# Mutating a nanobody against a zeta toxin domain-containing protein

Target, zeta toxin domain-containing protein: MPKCWIIAGPNGAGKTTFALEYLANVVGCTHFINADLIAAGLSPLAPEQELITAGKLLLKEVENCIHKKKDFAVETTLAGKNYLKLIKRLKAQNWDVDLIYLALPSVELSKERVTERVKHGGHNIPVTALERRFGKSLKNLFEEYSKRVDNCVCFINHLNSPEIVFEKNIAGMIVANQYYYDLLKKKADK

Starting nanobody, numbered sequentially along the chain: QVQLVESGGGSVQAGGSLRLSCAASGKSLKNFSMGWFRQAPGKEREGVAALNGFTGATYYADSVKGRFTVSLDNAKNTVYLQMNSLKPEDTALYYCAATPKLSLRLLLPELYDYWGQGTQVTVSA

Computed backbone of the complex, before any changes:
Amino acid sequence: MPKCWIIAGPNGAGKTTFALEYLANVVGCTHFINADLIAAGLSPLAPEQELITAGKLLLKEVENCIHKKKDFAVETTLAGKNYLKLIKRLKAQNWDVDLIYLALPSVELSKERVTERVKHGGHNIPVTALERRFGKSLKNLFEEYSKRVDNCVCFINHLNSPEIVFEKNIAGMIVANQYYYDLLKKKADK
Amino acid sequence: QVQLVESGGGSVQAGGSLRLSCAASGKSLKNFSMGWFRQAPGKEREGVAALNGFTGATYYADSVKGRFTVSLDNAKNTVYLQMNSLKPEDTALYYCAATPKLSLRLLLPELYDYWGQGTQVTVSA
């Protein structure tokens, strides 16, 4: 059964680091599709100028993986609903879809992490976009995406070691950390 | 491929202690989840203790809480089960297992892809 991982969460949550450690080293999936990395490959000094082209290349590569039935992963903030159709299509073709969500307890921590990334030559994101995406991403997680994937595991990644907040699959939902579950549900309002 | 080899089993009187080791080869156990399972004669295999390799969180069956401790030494690529205050009811064949899956349900044997051959623990009254 071919498999797709959706690695999701706010900017600064550690999605790329998680993907490199988990996908390649633990599950052996090397086909990680990340529009920001594509843009940086096209224009390393000005990747924001290539975001539209990177988005088109991402979609083309996703289509190629589906056609070849090749395991793949995508990285997203989950702030949009554009992956809902992909999930529906994959499940209709007997793909297994896992959602791994790396949460932060506040948008303030997301801003701090992005600021540090920019100091070390990383990609910058406007503060207004960070604020808009933070709540919307959590809302989409709880109301849409967690209900439609085959497996959903949500981590809180604000300290040295991530913690699981909840797991949801066909067997039901388990909340491992009620404090952070309630906090994230509250933040899911914009 | 991950290969798992258990050691440290043996016979001990009730109240005693044993430490089981599970050495892995073929791949690093870093970020894998690890479980210890046991099977007594005539019973189904049951989860005893587990460690989530990504979070470091540990999980225990109610029957062993406070007596058993699971730990991982990444440098030695070895997982341990420290068993204290052993009871005759702990007598079983003990298995080490590993999974790449991210889950809270780590005491379920169905989650595990790699299994050792087992080591016998016998606790006499």

All structures and binding effects described here were predicted by computer, and none was measured in a laboratory.

Trial 1. K27T+K30I replaced two lysines in the binder's CDR1. Lys27 had hydrogen-bonded to the backbone of target Asn25, while Lys30 only grazed target Glu21 and Val26. The variant was a poorer predicted binder than the starting design, which remained the incumbent. Thr27 made no lasting contact and Ile30 merely brushed Val26, so the pair seems to have given up a hydrogen bond without adding useful packing.

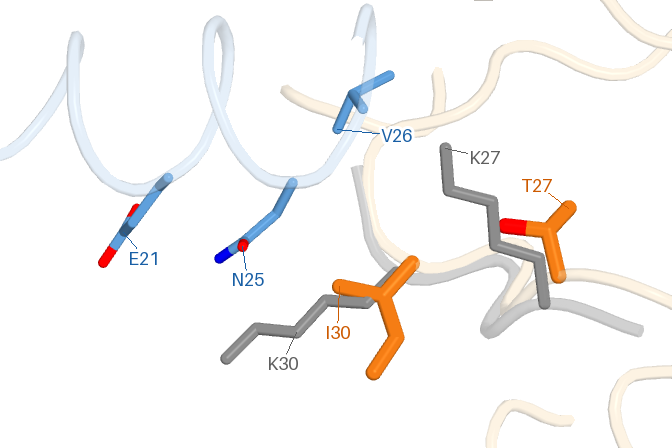
K27T+K30I beside target Glu21, Asn25 and Val26, with old side chains in gray, new ones in orange and target residues in blue. In every panel, a dashed line is a polar contact in that particular model; the discussion ignores those that don't recur across predictions.

Trial 2. T55A+L102Y changed CDR2 and CDR3. Thr55 had rested on target Phe155, Pro162, Glu163 and Ile164, with a backbone hydrogen bond to Ser161. Binder Leu102 had sat among target Phe18, Tyr22, Ile100 and Phe155. The result was a predicted gain, and both mutations were kept. Ala55 retained only Phe155, Tyr102 met the three aromatic residues, and binder Phe54 picked up target Leu102. A ring may suit this aromatic patch, although either mutation could have been responsible.

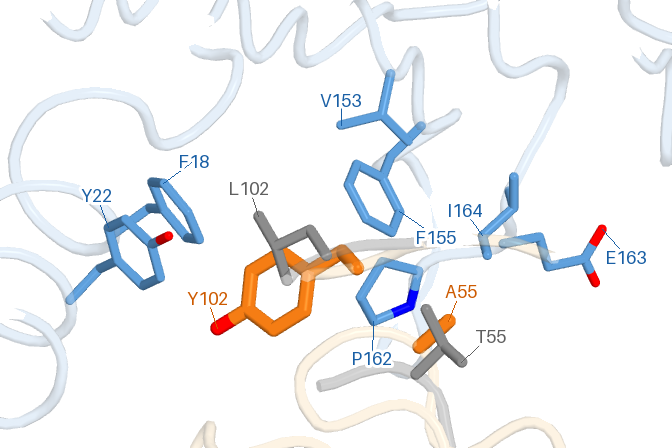
T55A+L102Y with target Phe18, Tyr22, Phe155 and Pro162 to Ile164.

Trial 3. P100E+S103F altered two CDR3 residues. Pro100 had lain against target Val27, its backbone hydrogen-bonded to Tyr22, and Ser103 had hydrogen-bonded to target Glu167. By the model, the variant was far less likely to bind than the incumbent. It could not be placed reliably on the target. Losing proline's rigidity or serine's hydroxyl are both plausible causes.

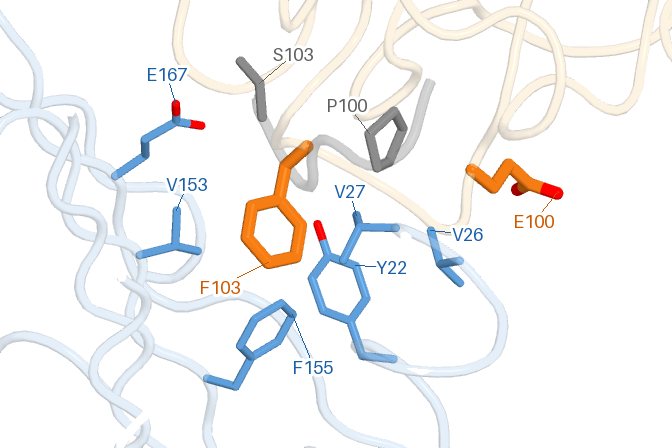
P100E+S103F with target Tyr22, Val27 and Glu167.

Trial 4. K30D+Y59M came next. In the incumbent, Lys30 formed a salt bridge with target Glu21, and Tyr59 in CDR2 just reached target Ile164. The pair was predicted to bind more weakly and was dropped. Asp30 only skimmed target Val26, Met59 had no stable partner, and binder Asn31 lost its hydrogen bond to Glu21. Placing a negative charge near that glutamate probably replaced attraction with repulsion.

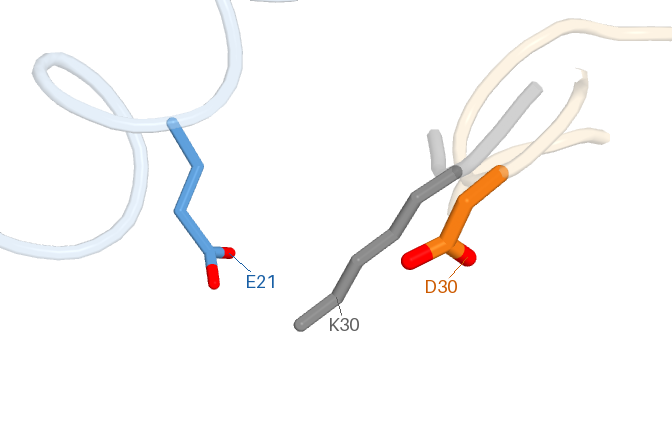
K30D beside target Glu21.

Trial 5. Y102V+R105K returned to CDR3, where Tyr102 had contacted target Phe18, Tyr22 and Phe155, and Arg105 had leaned on target Ile174. A large predicted loss followed, with no dependable bound structure. Valine is probably too short to fill the space among the target's rings, though the exchange of arginine for lysine may also have mattered.

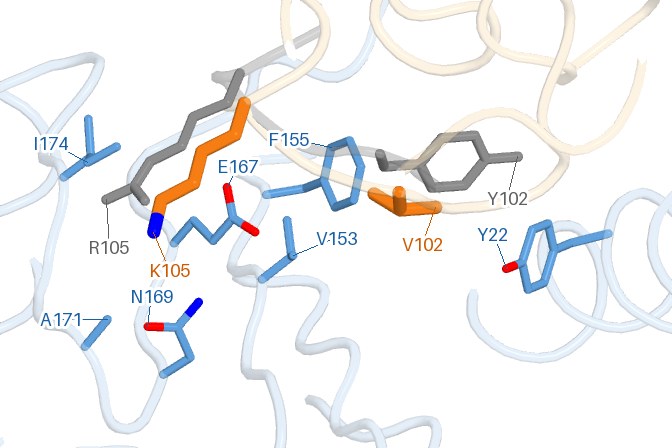
Y102V+R105K with target Tyr22, Phe155, Glu167 and Ile174.

Trial 6. F54R+Y102W exchanged two of the binder's aromatic residues. Phe54 in CDR2 had nestled against target Phe18, Leu102, Phe155 and Pro162, sharing both phenylalanines with Tyr102. This was a far poorer predicted binder, and the incumbent stayed. Arg54 formed a salt bridge with target Glu21 but lost Leu102 and Phe155, while Trp102 kept tyrosine's partners and added target Ile100. The salt bridge apparently could not repay the lost hydrophobic packing, and tryptophan's bulk may have carried its own cost.

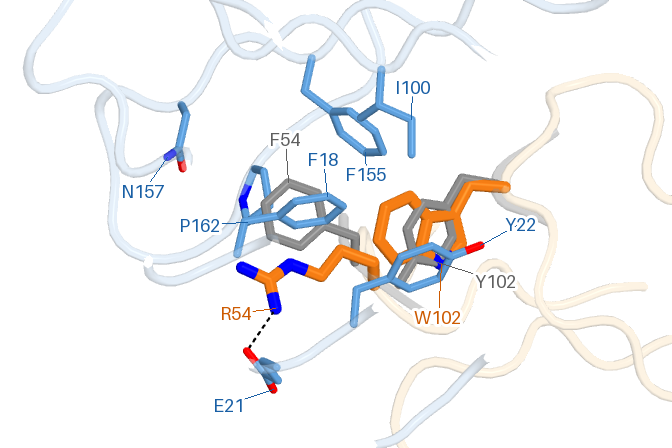
F54R+Y102W with target Phe18, Glu21, Tyr22, Ile100, Phe155 and Pro162.

Trial 7. F32M+P100A involved Phe32 in CDR1, which had touched target Val26, and Pro100, the partner of target Tyr22 and Val27. The model rated binding much less likely and offered no trustworthy arrangement of the complex. Both replacements are more flexible than the originals, which may have loosened the loops over the two valines.

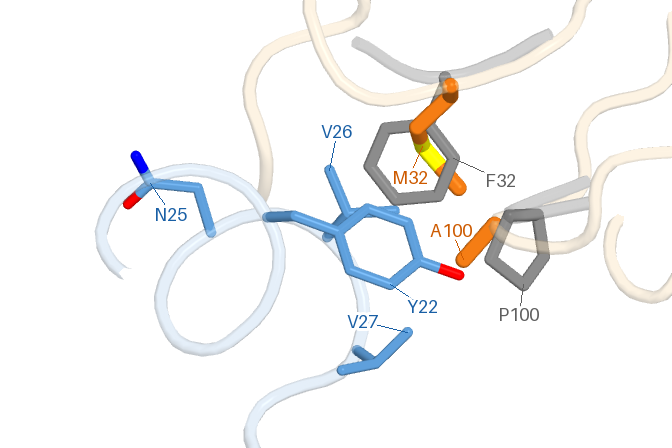
F32M+P100A laid onto the incumbent's pose, with target Tyr22, Asn25, Val26 and Val27.

Trial 8. N31L+Y102F removed polar groups from CDR1 and CDR3. Asn31 had hydrogen-bonded to target Glu21, and Tyr102 lay among target Phe18, Tyr22 and Phe155. Predicted to bind more tightly, this variant became the incumbent. Leu31 packed against Phe18, Glu21 and Tyr22, Phe102 added target Ile100, and binder Ala55 gained target Glu163. Leucine plausibly extended the hydrophobic interface, but this trial alone could not separate the two mutations.

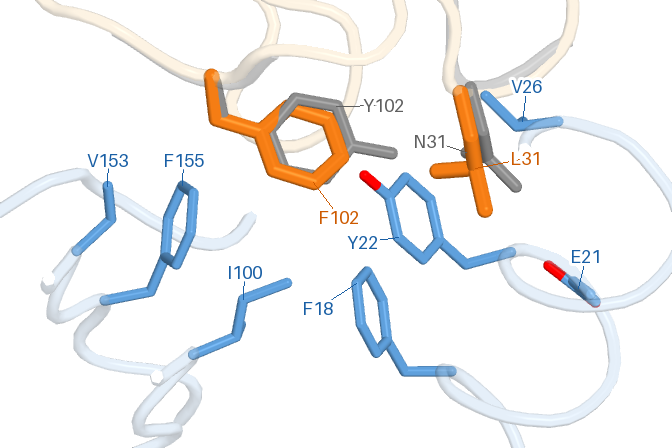
N31L+Y102F with target Phe18, Glu21, Tyr22, Ile100 and Phe155.

Trial 9. Y59M+F102Y changed Tyr59, still at the fringe of target Ile164, and Phe102, which touched target Phe18, Tyr22, Ile100 and Phe155. Predicted binding was about the same, so the incumbent stood. Met59 made no steady contact, and Tyr102 kept phenylalanine's partners while adding target Val153. Both mutations looked roughly neutral, which pointed to K30D as the likelier cause in trial 4 and N31L in trial 8.

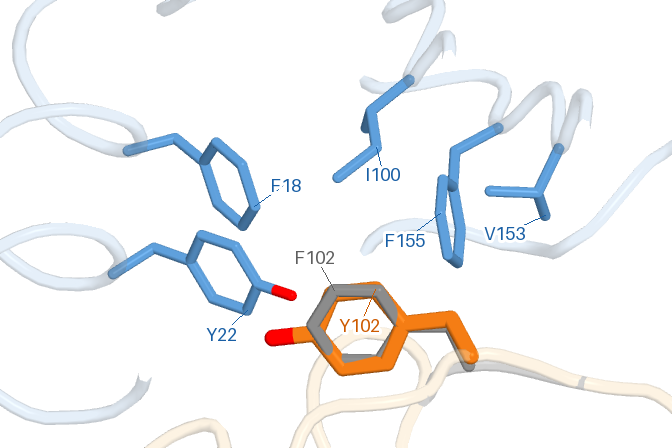
F102Y with target Phe18, Tyr22, Ile100, Val153 and Phe155.

Trial 10. M34V+F102Y paired the same change in the aromatic patch with one at Met34, a CDR1 residue without a regular target contact. The prediction was again essentially unchanged, and neither mutation was kept. Val34 stayed out of the interface, and Tyr102 touched the same residues as Phe102. The site appeared to accept the ring with or without a hydroxyl.

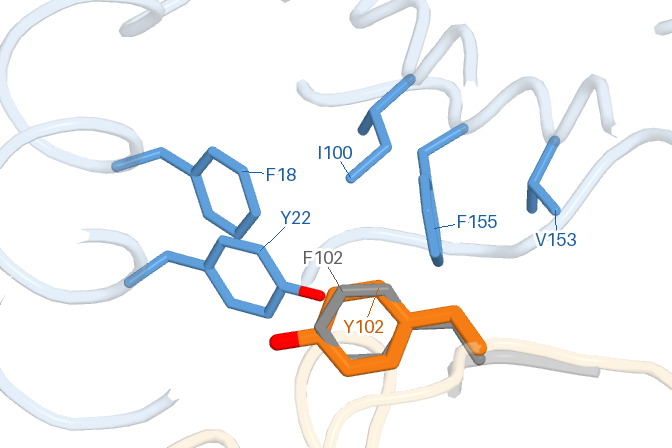
F102Y among target Phe18, Tyr22, Ile100, Val153 and Phe155.

Trial 11. F32D+P100I revisited Phe32, which covered target Val26, and Pro100, which met target Tyr22 and Val27. The predicted loss was large, and no convincing complex emerged. Aspartate is a poor chemical match for valine, and isoleucine lacks the ring that restrains proline's backbone. Every replacement of Phe32 or Pro100 had fared similarly, though none was made alone.

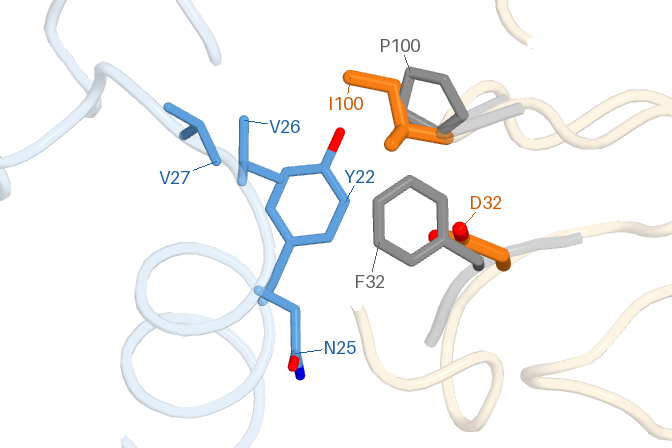
F32D+P100I with target Tyr22, Asn25, Val26 and Val27.

Trial 12. Y59F+F102P took the hydroxyl from Tyr59, near target Ile164, and put proline where Phe102 had met target Phe18, Tyr22, Ile100 and Phe155. The variant was predicted to bind far more weakly than the incumbent. Phe59 had no persistent contact. Pro102 reached target Ile100, Val153 and Phe155 but neither Phe18 nor Tyr22, and binder Leu31 also lost Phe18. Proline probably left part of the aromatic patch uncovered and may have distorted CDR3.

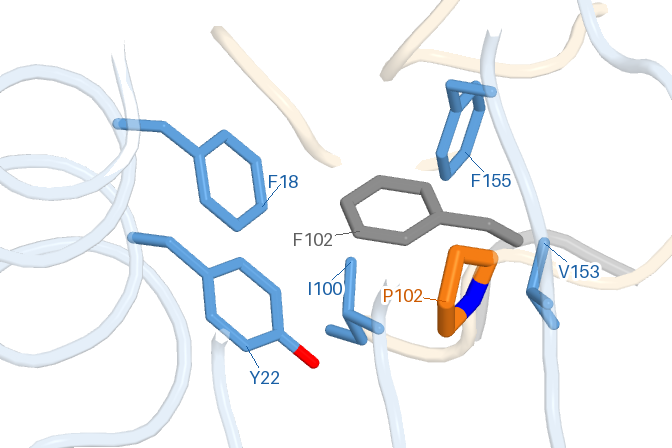
F102P with target Phe18, Tyr22, Ile100, Val153 and Phe155.

Trial 13. K27T+F54L replaced Lys27, by now only brushing target Asn25 and Val26, and Phe54, seated on target Phe18, Leu102, Phe155 and Pro162. The outcome was a much poorer predicted binder. Thr27 hydrogen-bonded to the Asn25 backbone, but Leu54 fell short of target Leu102, and binder Ala55 lost target Glu163. Position 54 may need a ring's reach as well as hydrophobicity, although K27T had also been part of the predicted loss in trial 1.

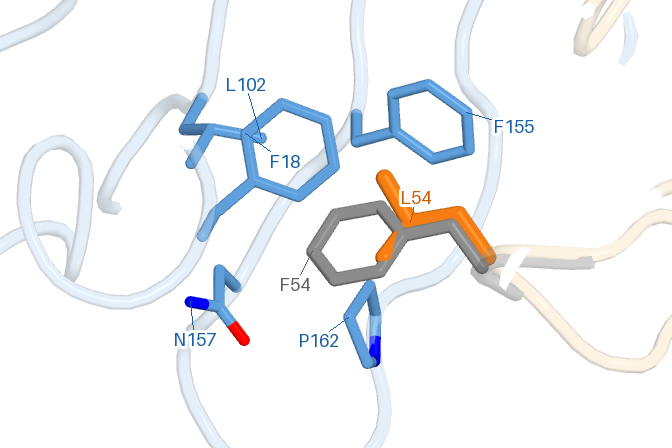
F54L with target Phe18, Leu102, Phe155, Asn157 and Pro162.

Trial 14. A55F+F102M enlarged Ala55, which had touched target Phe155 and Glu163, and removed the Phe102 ring from the aromatic patch. Binding became far less likely, by the model. Phe55 added target Pro162 and Ile164, while Met102 gained target Val153 but lost Ile100 and Phe155. Binder Phe54 and Leu31 lost target Leu102 and Phe18, respectively. Bulk at 55 may have displaced its neighbors, or flexible methionine may have been a poor substitute for a flat ring.

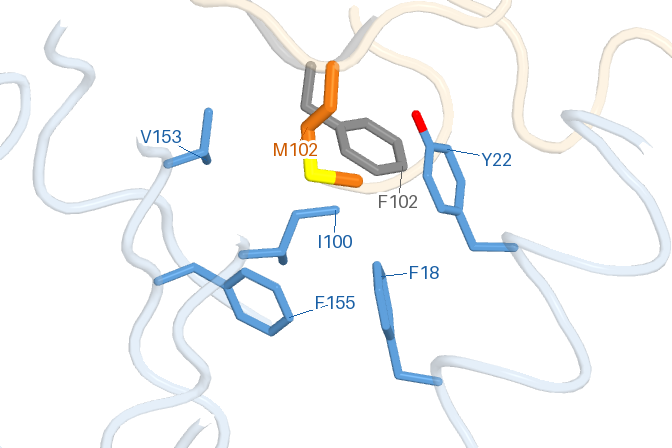
F102M with target Phe18, Tyr22, Ile100, Val153 and Phe155.

Trial 15. K30R+F54I changed Lys30, which lay against target Glu21, and Phe54, in its site among target Phe18, Leu102, Phe155 and Pro162. A large predicted loss left the incumbent in place. Arg30 made a salt bridge with Glu21 and a backbone hydrogen bond to target Asn25, but Ile54 missed Leu102, and binder Ala55 lost Phe155. Arginine, leucine and isoleucine at 54 had all lost target Leu102, suggesting that phenylalanine's fit there mattered.

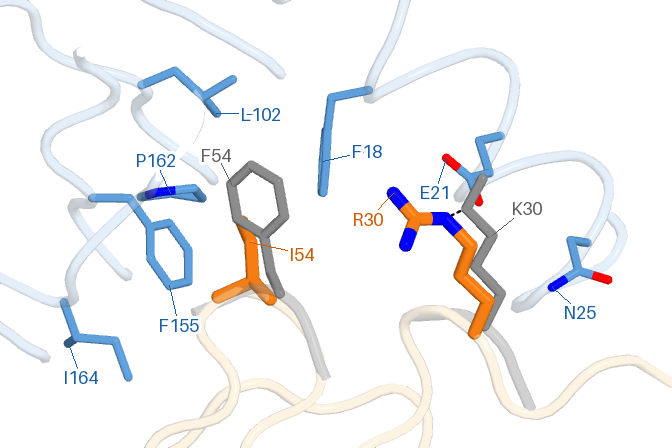
K30R+F54I with target Phe18, Glu21, Asn25, Leu102, Phe155 and Pro162.

Trial 16. N52L+F102Y replaced Asn52, a CDR2 residue in glancing contact with target Phe155 and Ile164, and restored the hydroxyl to the ring in the aromatic patch. This better predicted binder became the incumbent. Leu52 settled against Ile164, and Tyr102 added target Val153 to phenylalanine's contacts. Since variants with F102Y had made little difference in trials 9 and 10, the hydrophobic contact from Leu52 was the likelier source of the gain.

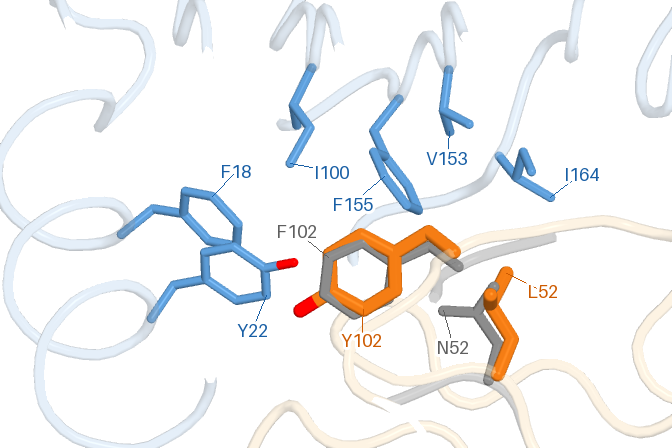
N52L+F102Y with target Phe18, Tyr22, Ile100, Val153, Phe155 and Ile164.

The best design overall came from trial 16. It carried N31L+N52L+T55A+L102Y and was, by the model, far more likely to bind than the starting nanobody.

Final sequence: QVQLVESGGGSVQAGGSLRLSCAASGKSLKLFSMGWFRQAPGKEREGVAALLGFAGATYYADSVKGRFTVSLDNAKNTVYLQMNSLKPEDTALYYCAATPKYSLRLLLPELYDYWGQGTQVTVSA

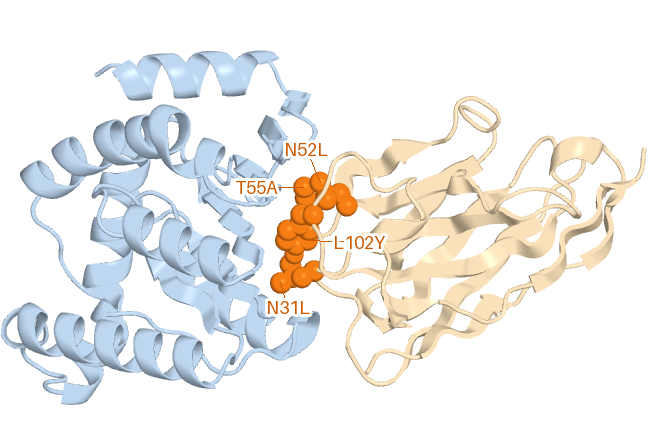
The final complex, with the target in pale blue, the binder in pale orange and side chains that differ from the start as orange spheres.

Against this target, the predictions favor a binder that covers the hydrophobic surface around target Phe18, Tyr22 and Phe155 with two rings: phenylalanine at binder position 54, reaching target Leu102, and tyrosine or phenylalanine at binder position 102. Around these, they favor leucine over asparagine at 31 and 52, facing target Phe18 and Tyr22 on one side and Ile164 on the other. A small alanine suffices at binder position 55.

They also favor retaining binder Phe32 and Pro100 over target Val26 and Val27, and Lys30 beside target Glu21. Binder Ser103, Leu104 and Arg105 complete the modelled interface through polar contacts with target Glu167 and packing around Ile174, although Leu104 was never varied.

The predictions disfavor variants with a nonaromatic residue at binder position 54 or 102, an acid at 30, bulk at 55 or 103, or a replacement for Phe32 or Pro100. Because the mutations came in pairs, these preferences are inferences. New salt bridges and hydrogen bonds at the edge did not rescue predicted binding when the central aromatic packing was lost.